Designing a nanobody against a Pseudomonas histidine kinase

The target is a histidine kinase from Pseudomonas, possibly a single domain of it: MSQEIQEPVGLRVLLVEDDATLRMLTTEVIEELDHQVTAVASAEAALELLPQREHDVLFTDIGLGGMSGIELTRRALAMDPTLRIVVASGYAFEREPGMEARVGVLIKPYDLNKIRQALADVQR

The starting nanobody is: AVQLQASGGGFVQPGGSLRLSCAASGFAVSLYGMGWFRQAPGKEREFVSYIRKSRDRTYYEDSVKGRFTISRDNSKNTVYLQMNSLRAEDTATYYCAARPKITVSESGFAYWGQGTQVTVSS

Computed backbone of the complex, before any changes:
């Protein structure tokens, strides 16, 4: 008997977004997909939480006010080899060599379906 | 035609309370996400509070958490913002808005009410 697969549920998502409106809107969408969200406004706040190893996915905007989401991604991957990452961007960019398997890119604007697919894609 | 009518603003002393109302016509408030935003003179419009269409989940901007409460009365097709412990920095024009599409963009709030003024001053 084949099991149902391919759509992750109950993920623990660390969301990093410095804009309060976008942070709320993104949180609402991820919770609609039945995931848990911890939302922070900065890369620095995210780095304080990542050592606890309580998250399955880092979901970060690329354009953060301080440390960029790209730099956050590099540090997160070095800290936690099991972490999967979605980087949200207003423009397409090439991932650095070695990131392709664990880092997805999500182009703004996005909706529930695009977030669902991005989360599924990084869990493969 | 879809309309949102915000009301209940006024002058209030620091520490006081006000309740804003957002009466909707042309759609049921239970079917959309509903939000409150505010704009002070010389500032950009900012998020205040949001109630999703399902599961009665609410969201608040950090500076209003614990002081403001968003709620919905489906029988009156109205959304409320109860504002307690008001401060001078809460002075703004308050707008209600409805979100028919679940997108990560402020443009997902397709319907906006006229503002109602809240002034917190001694």
């Amino acid at each position: 008997m084949s099991q149902e697969i391919q759509e992750p549920v109950g993920l623990r998502v660390l969301l990093v977004e410095d804009d309060a409106t976008l942070r709320m809107l993104t949180t609402e969408v991820i919770e609609e997909l039945d995931h848990q969200v911890t939302a922070v406004a900065s890369a620095e706040a995210a780095l304080e939480l990542l050592p606890q190893r309580e998250h399955d996915v880092l979901f970060t905007d690329i354009g953060l006010g301080g440390m960029s989401g790209i730099e956050l991604t590099r540090r997160a991957l070095a800290m936690d080899p099991t972490l999967r990452i979605v980087v949200a961007s207003g423009y397409a960019f090439e991932r650095e060599p070695g990131m392709e398997a664990r880092v997805g890119v999500l182009i703004k604007p996005y909706d529930l379906n695009k977030i669902r697919q991005a989360l599924a894609d990084v869990q493969r | 035609a879809v309309q949102l009518q915000a009301s209940g603003g006024g002058f209030v002393q620091p520490g006081g309370s006000l309740r804003l109302s957002c009466a909707a016509s042309g759609f049921a408030v239970s079917l959309y996400g509903m939000g409150w935003f505010r704009q002070a003179p010389g500032k950009e419009r900012e998020f205040v509070s949001y109630i999703r269409k399902s599961r009665d989940r609410t969201y608040y901007e950090d500076s209003v958490k614990g002081r403001f409460t968003i709620s919905r009365d489906n029988s009156k097709n109205t959304v409320y913002l109860q504002m307690n412990s008001l401060r001078a920095e809460d002075t703004a024009t308050y707008y209600c808005a409805a979100r028919p599409k679940i997108t990560v963009s402020e443009s997902g709030f397709a319907y906006w009410g006229q503002g109602t003024q809240v002034t917190v001053s001694s």

Nothing here is measured in a lab: the structures and all effects on binding are a model's predictions.

1. Q: What does F109R do in the nanobody's CDR3 (numbering each chain sequentially)? A: It is predicted to impair binding greatly, so the starting design remains the reference, the best design so far. Phe109 rests against the target's Leu25, whereas the arginine variant cannot be placed on the target with confidence. A charged side chain is probably a poor partner for that hydrophobic leucine.

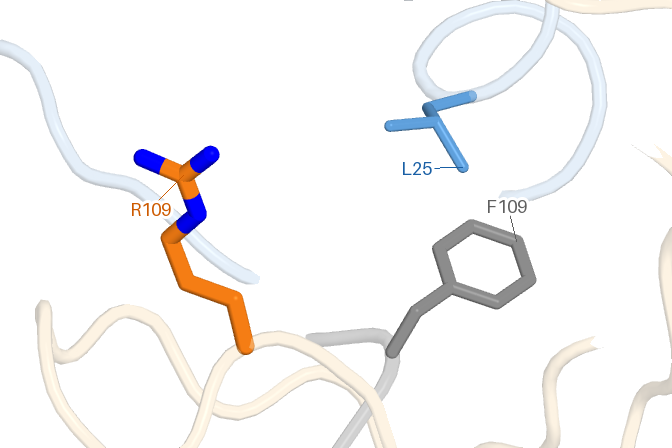
F109R laid onto the reference's pose near target Leu25, with the old side chain gray, the new one orange and target residues blue. Here and below, any dashes link polar atoms that lie close in one sampled model; only those that persist from model to model count as bonds in the text.

2. Q: How does V104W, also in CDR3, fare? A: This variant is expected to be a much weaker binder and is dropped. Val104 nestles against the target's Leu25, Thr26 and Tyr110, and its backbone hydrogen-bonds to that of Tyr110. No reliable pose emerges with tryptophan, which may be too bulky to let the two backbones meet.

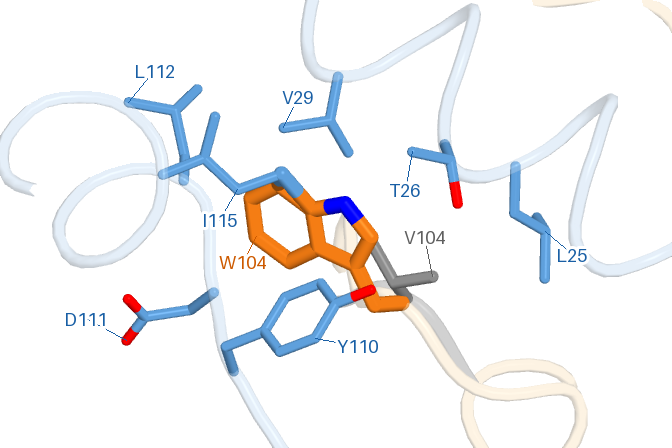
V104W with target Leu25, Thr26, Val29 and Tyr110 among the residues shown.

3. Q: What about V104D, a small, acidic side chain at the same position? A: The substitution is predicted to impair binding, so valine stays. The model no longer settles on a bound arrangement. Aspartate is close to valine in size, which suggests that the trouble here is burying a charge beside the target's Leu25 and Tyr110.

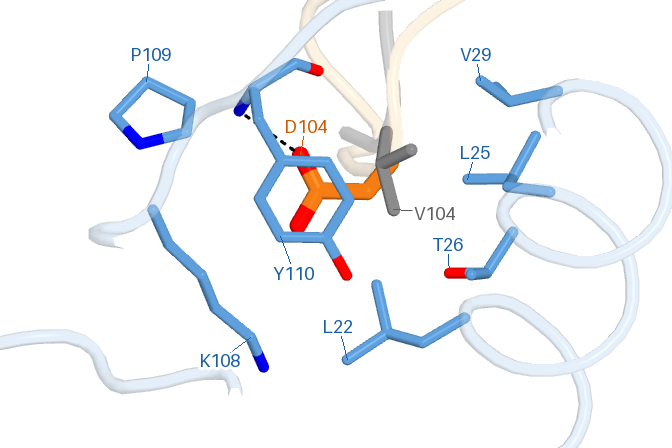
V104D amid target residues including Leu22, Leu25, Thr26 and Tyr110.

4. Q: What happens when R52F and R55Y in CDR2 are combined with S105Y in CDR3? A: A weaker binder is expected, and none of the three is kept. In the reference, Arg52 forms salt bridges with the target's Glu28 and Glu32, Arg55 pairs with its Asp34, and Ser105 just grazes its Leu22 and Leu25. Aromatic rings cannot replace those charge pairs, a plausible cost, but the variant's pose is uncertain and no one substitution can be blamed.

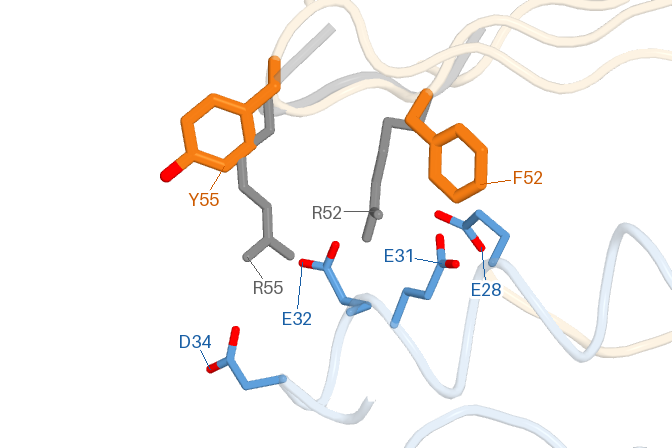
R52F and R55Y laid onto the reference's pose, with target Glu28, Glu31, Glu32 and Asp34.

5. Q: What is the effect of Y59N in CDR2? A: It is predicted to impair binding severely, and the reference stands. Tyr59 lies against the target's Met24 and Glu28 and hydrogen-bonds to its Glu31. Asparagine can form hydrogen bonds too, but probably lacks the reach and broad surface to do both jobs. The variant has no dependable pose in which to check this.

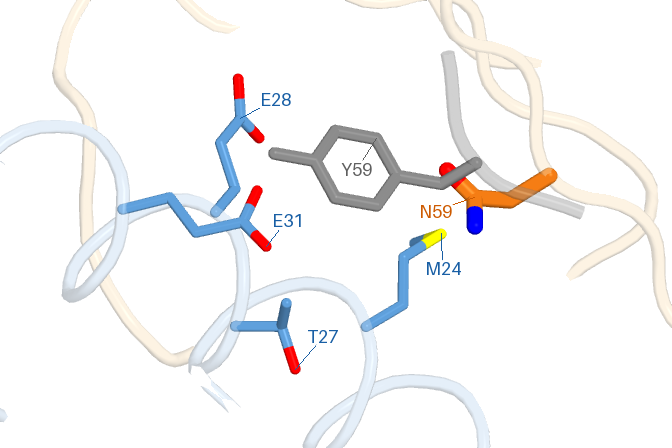
Y59N beside target Met24, Thr27, Glu28 and Glu31.

6. Q: How does CDR3 respond to V104H? A: The design is expected to be a far weaker binder, so it is set aside. Its placement on the target is unresolved. Histidine is both larger and more polar than valine, and either property could upset the fit against the target's Leu25, Thr26 and Tyr110.

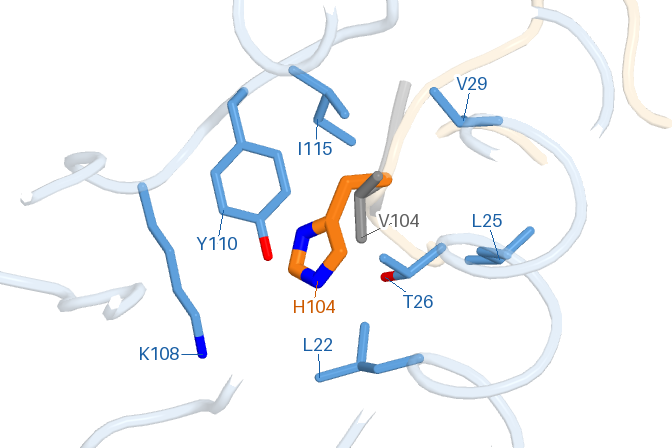
V104H with nearby target residues, including Leu25, Thr26, Val29 and Tyr110.

7. Q: What comes of A28T in CDR1 together with R55G and R57T in CDR2? A: The trio is predicted to impair binding and is not carried forward. The nanobody's Ala28 has no consistent contact with the target, while Arg55 and Arg57 form salt bridges with target Asp34 and Glu31, respectively. Removing two positive charges opposite an acidic patch is a likely explanation, though the substitutions are not tested separately and the model finds no convincing pose.

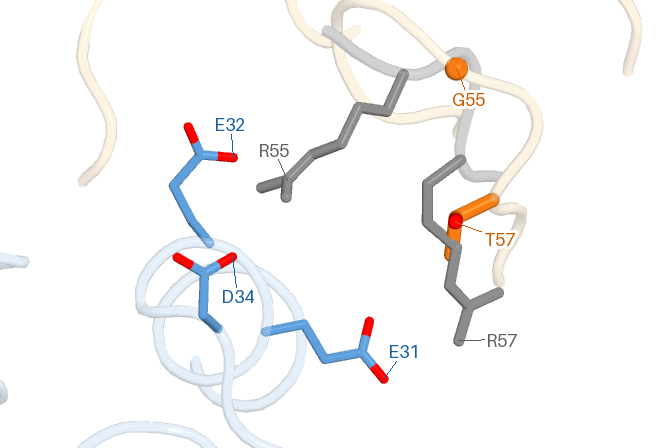
R57T and R55G with target Glu31, Glu32 and Asp34.

8. Q: What does G108A do in CDR3? A: It is predicted to improve binding, and this variant becomes the reference. Gly108 makes no lasting contact with the target, whereas alanine brushes the target's Leu25. The added methyl group may extend the hydrophobic cover over that leucine. So light a touch may not be the whole explanation, and replacing a flexible glycine could also steady the loop.

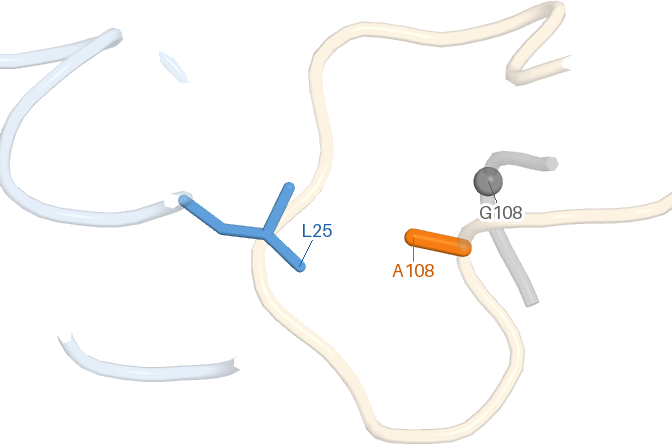
G108A next to target Leu25.

9. Q: How does the charge reversal K101E in CDR3 play out? A: It is predicted to leave binding about the same, so the reference keeps Lys101. Neither lysine nor glutamate engages the target consistently, which may be why the charge matters little. Nearby, the nanobody's Ile102 gains a contact with target Val29, while Val104 loses its contact with target Thr26.

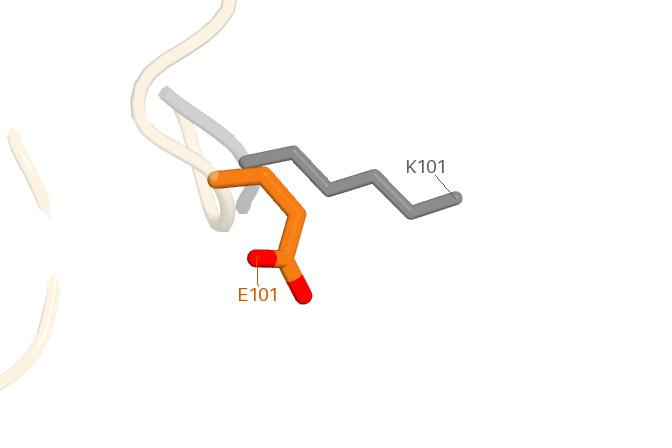
K101E, with no target residue close enough to be drawn.

10. Q: What follows from Y50L in CDR2? A: A much weaker binder is expected, and tyrosine is retained. Tyr50 sits against the target's Met24 and Glu28, but the leucine variant cannot be positioned reliably. A shorter, branched, wholly nonpolar side chain may be a poor substitute for a flat ring with a polar tip at this partly charged site.

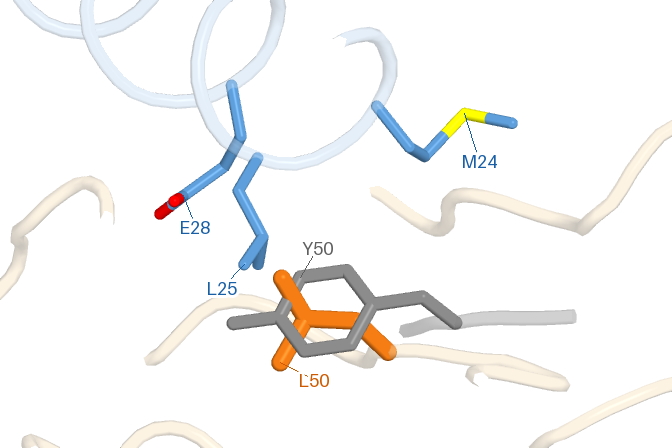
Y50L with target Met24, Leu25 and Glu28.

11. Q: And Y50M at that same position? A: This substitution is predicted to impair binding and is also discarded. Methionine still reaches the target's Met24 and Glu28, but the nanobody's Arg52 loses its salt bridge to Glu28, and Phe109 no longer packs against target Leu25. The tyrosine ring may help organize the surrounding interface in a way that neither methionine nor leucine does.

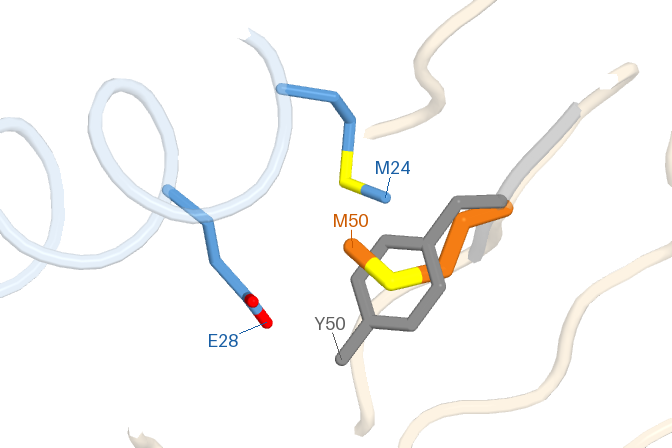
Y50M alongside target Met24 and Glu28.

12. Q: What does V104H do now that CDR3 carries Ala108? A: Again it is predicted to impair binding sharply, leaving the reference unchanged. Valine's close fit and its backbone hydrogen bond to target Tyr110 give way to a complex the model cannot pin down. The nearby alanine apparently does not make this site any more welcoming to histidine.

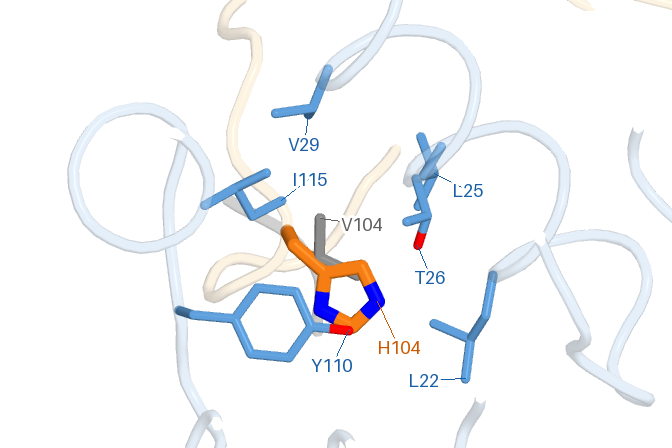
V104H among target residues including Leu22, Leu25, Thr26 and Tyr110.

13. Q: How does R52Y fare on its own in CDR2? A: The variant is expected to be a far weaker binder, so Arg52 stays. Tyrosine still lies against the target's Glu28 and Glu32, but both salt bridges are gone. Elsewhere, Arg55 gains a salt bridge to target Asp34 relative to the current reference, and Arg57 gains packing against target Glu31, without making up the difference. This suggests that position 52 needs a positive charge as well as surface contact.

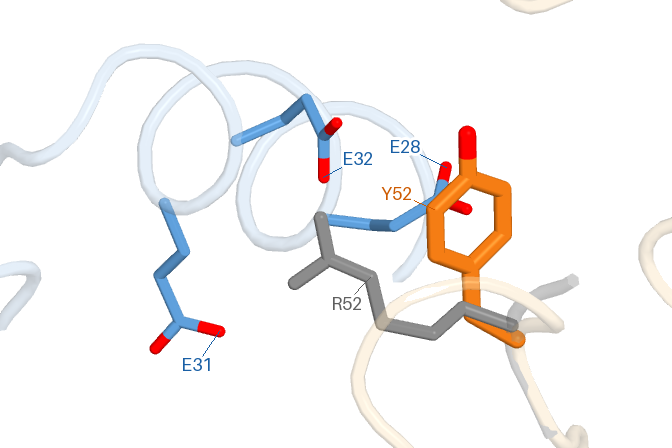
R52Y with target Glu28, Glu31 and Glu32.

14. Q: What is the result of V104W in the CDR3 that contains Ala108? A: It is predicted to impair binding heavily, as before, and is not adopted. Once more there is no trustworthy pose to compare with valine's contacts on the target's Leu25, Thr26 and Tyr110. Taken together, tryptophan, histidine and aspartate point to a site that prefers something both compact and nonpolar.

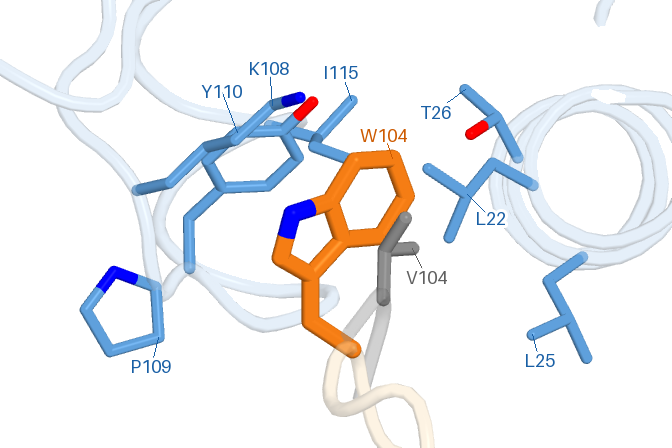
V104W with target residues including Leu22, Leu25, Thr26 and Tyr110.

15. Q: What happens with I102L, which moves a side-chain branch in CDR3? A: The design is expected to be a stronger binder and takes over as the reference. Ile102 only skims the target's Glu28, Val29, Asp111 and Leu112, whereas leucine settles against its Glu28 and Glu32. Branching farther from the backbone may let it fit the nonpolar stems of those glutamates. Tyr50 also gains a hydrogen bond to target Glu28, while Arg52 loses its salt bridge to that residue and Val104 its contact with target Thr26, so the benefit probably reflects a net rearrangement.

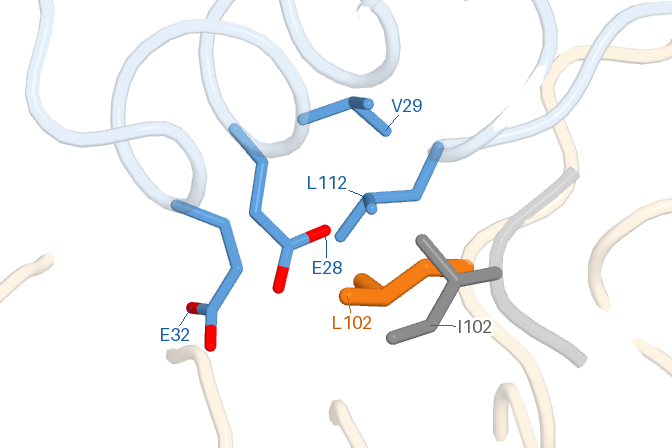
I102L with target Glu28, Val29, Glu32 and Leu112.

16. Q: What do R99A, T103E and S107D do together in CDR3? A: They are predicted to improve binding, and all three enter the reference. Arg99 contacts the target's Leu25 and forms a salt bridge with its Glu28, and alanine keeps neither interaction. Thr103 lightly touches target Leu25, Tyr110 and Asp111, while Glu103 packs against Asp111. Position 107 has no regular contact as serine or aspartate. Losing a salt bridge and bringing two acids together do not readily explain a gain. The answer may lie in CDR2, where Ser54 now hydrogen-bonds to target Glu32, and Arg55 gains a hydrogen bond to the backbone of target Glu31 and a salt bridge to target Asp34. No single substitution can be given the credit.

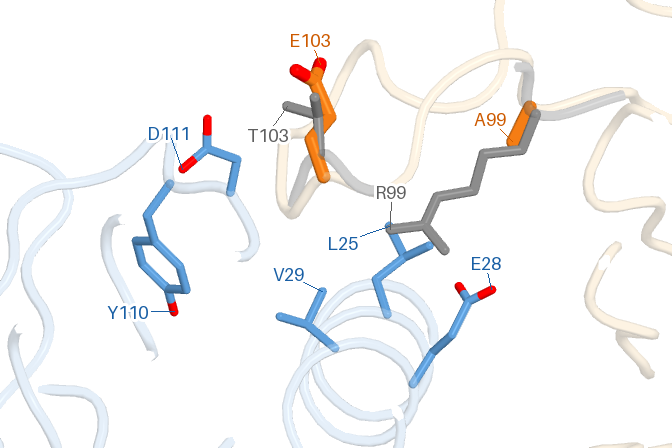
T103E and R99A with target Leu25, Glu28, Val29, Tyr110 and Asp111.

The best design overall carries R99A, I102L, T103E, S107D and G108A. It is expected to be a much stronger binder than the starting nanobody, with moderate confidence in its modelled interface. Its sequence is: AVQLQASGGGFVQPGGSLRLSCAASGFAVSLYGMGWFRQAPGKEREFVSYIRKSRDRTYYEDSVKGRFTISRDNSKNTVYLQMNSLRAEDTATYYCAAAPKLEVSEDAFAYWGQGTQVTVSS

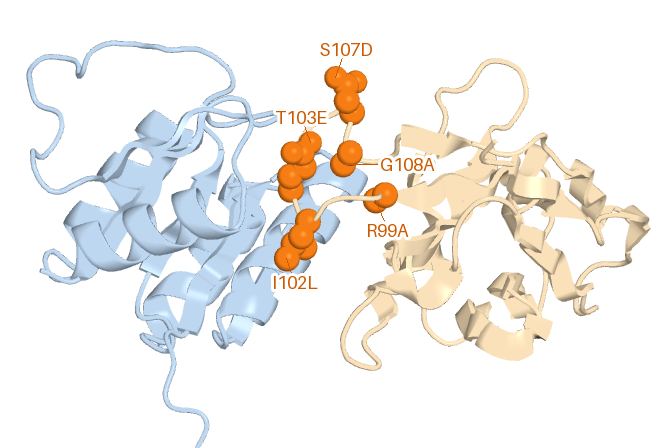
The whole final complex, with the target pale blue, the nanobody pale orange and the side chains that differ from the start as orange spheres.

So what does this target want from a binder? The predictions favor hydrophobic cover over its helical residues Thr21, Met24 and Leu25, supplied by the nanobody's framework Phe37 and Phe47 and by Ala108 and Phe109 in CDR3. They also favor a compact, nonpolar valine at position 104, which fits against target Leu25, Thr26 and Tyr110 and pairs its backbone with that of Tyr110. At position 102 they prefer leucine to isoleucine, and in the final model it reaches target Glu28, Val29, Glu32 and Leu112.

Opposite the target's acidic Glu28, Glu31, Glu32 and Asp34, the predictions favor positive charges and hydrogen-bond donors in CDR2. The clearest case is Arg52, which ends up bridging target Glu31 and Glu32. Arg55 and Arg57 also form salt bridges, but are changed only in combinations. Tyrosines suit positions 50 and 59, where they lay their rings on target Met24 and Glu28 and hydrogen-bond to the glutamates.

The changes to avoid, by these predictions, are bulk or charge at nanobody position 104, arginine at 109, nonaromatic replacements for Tyr50 or Tyr59, and stripping CDR2 of its arginines. Not every salt bridge needs preserving, however: the design predicted to bind best does without the one from Arg99.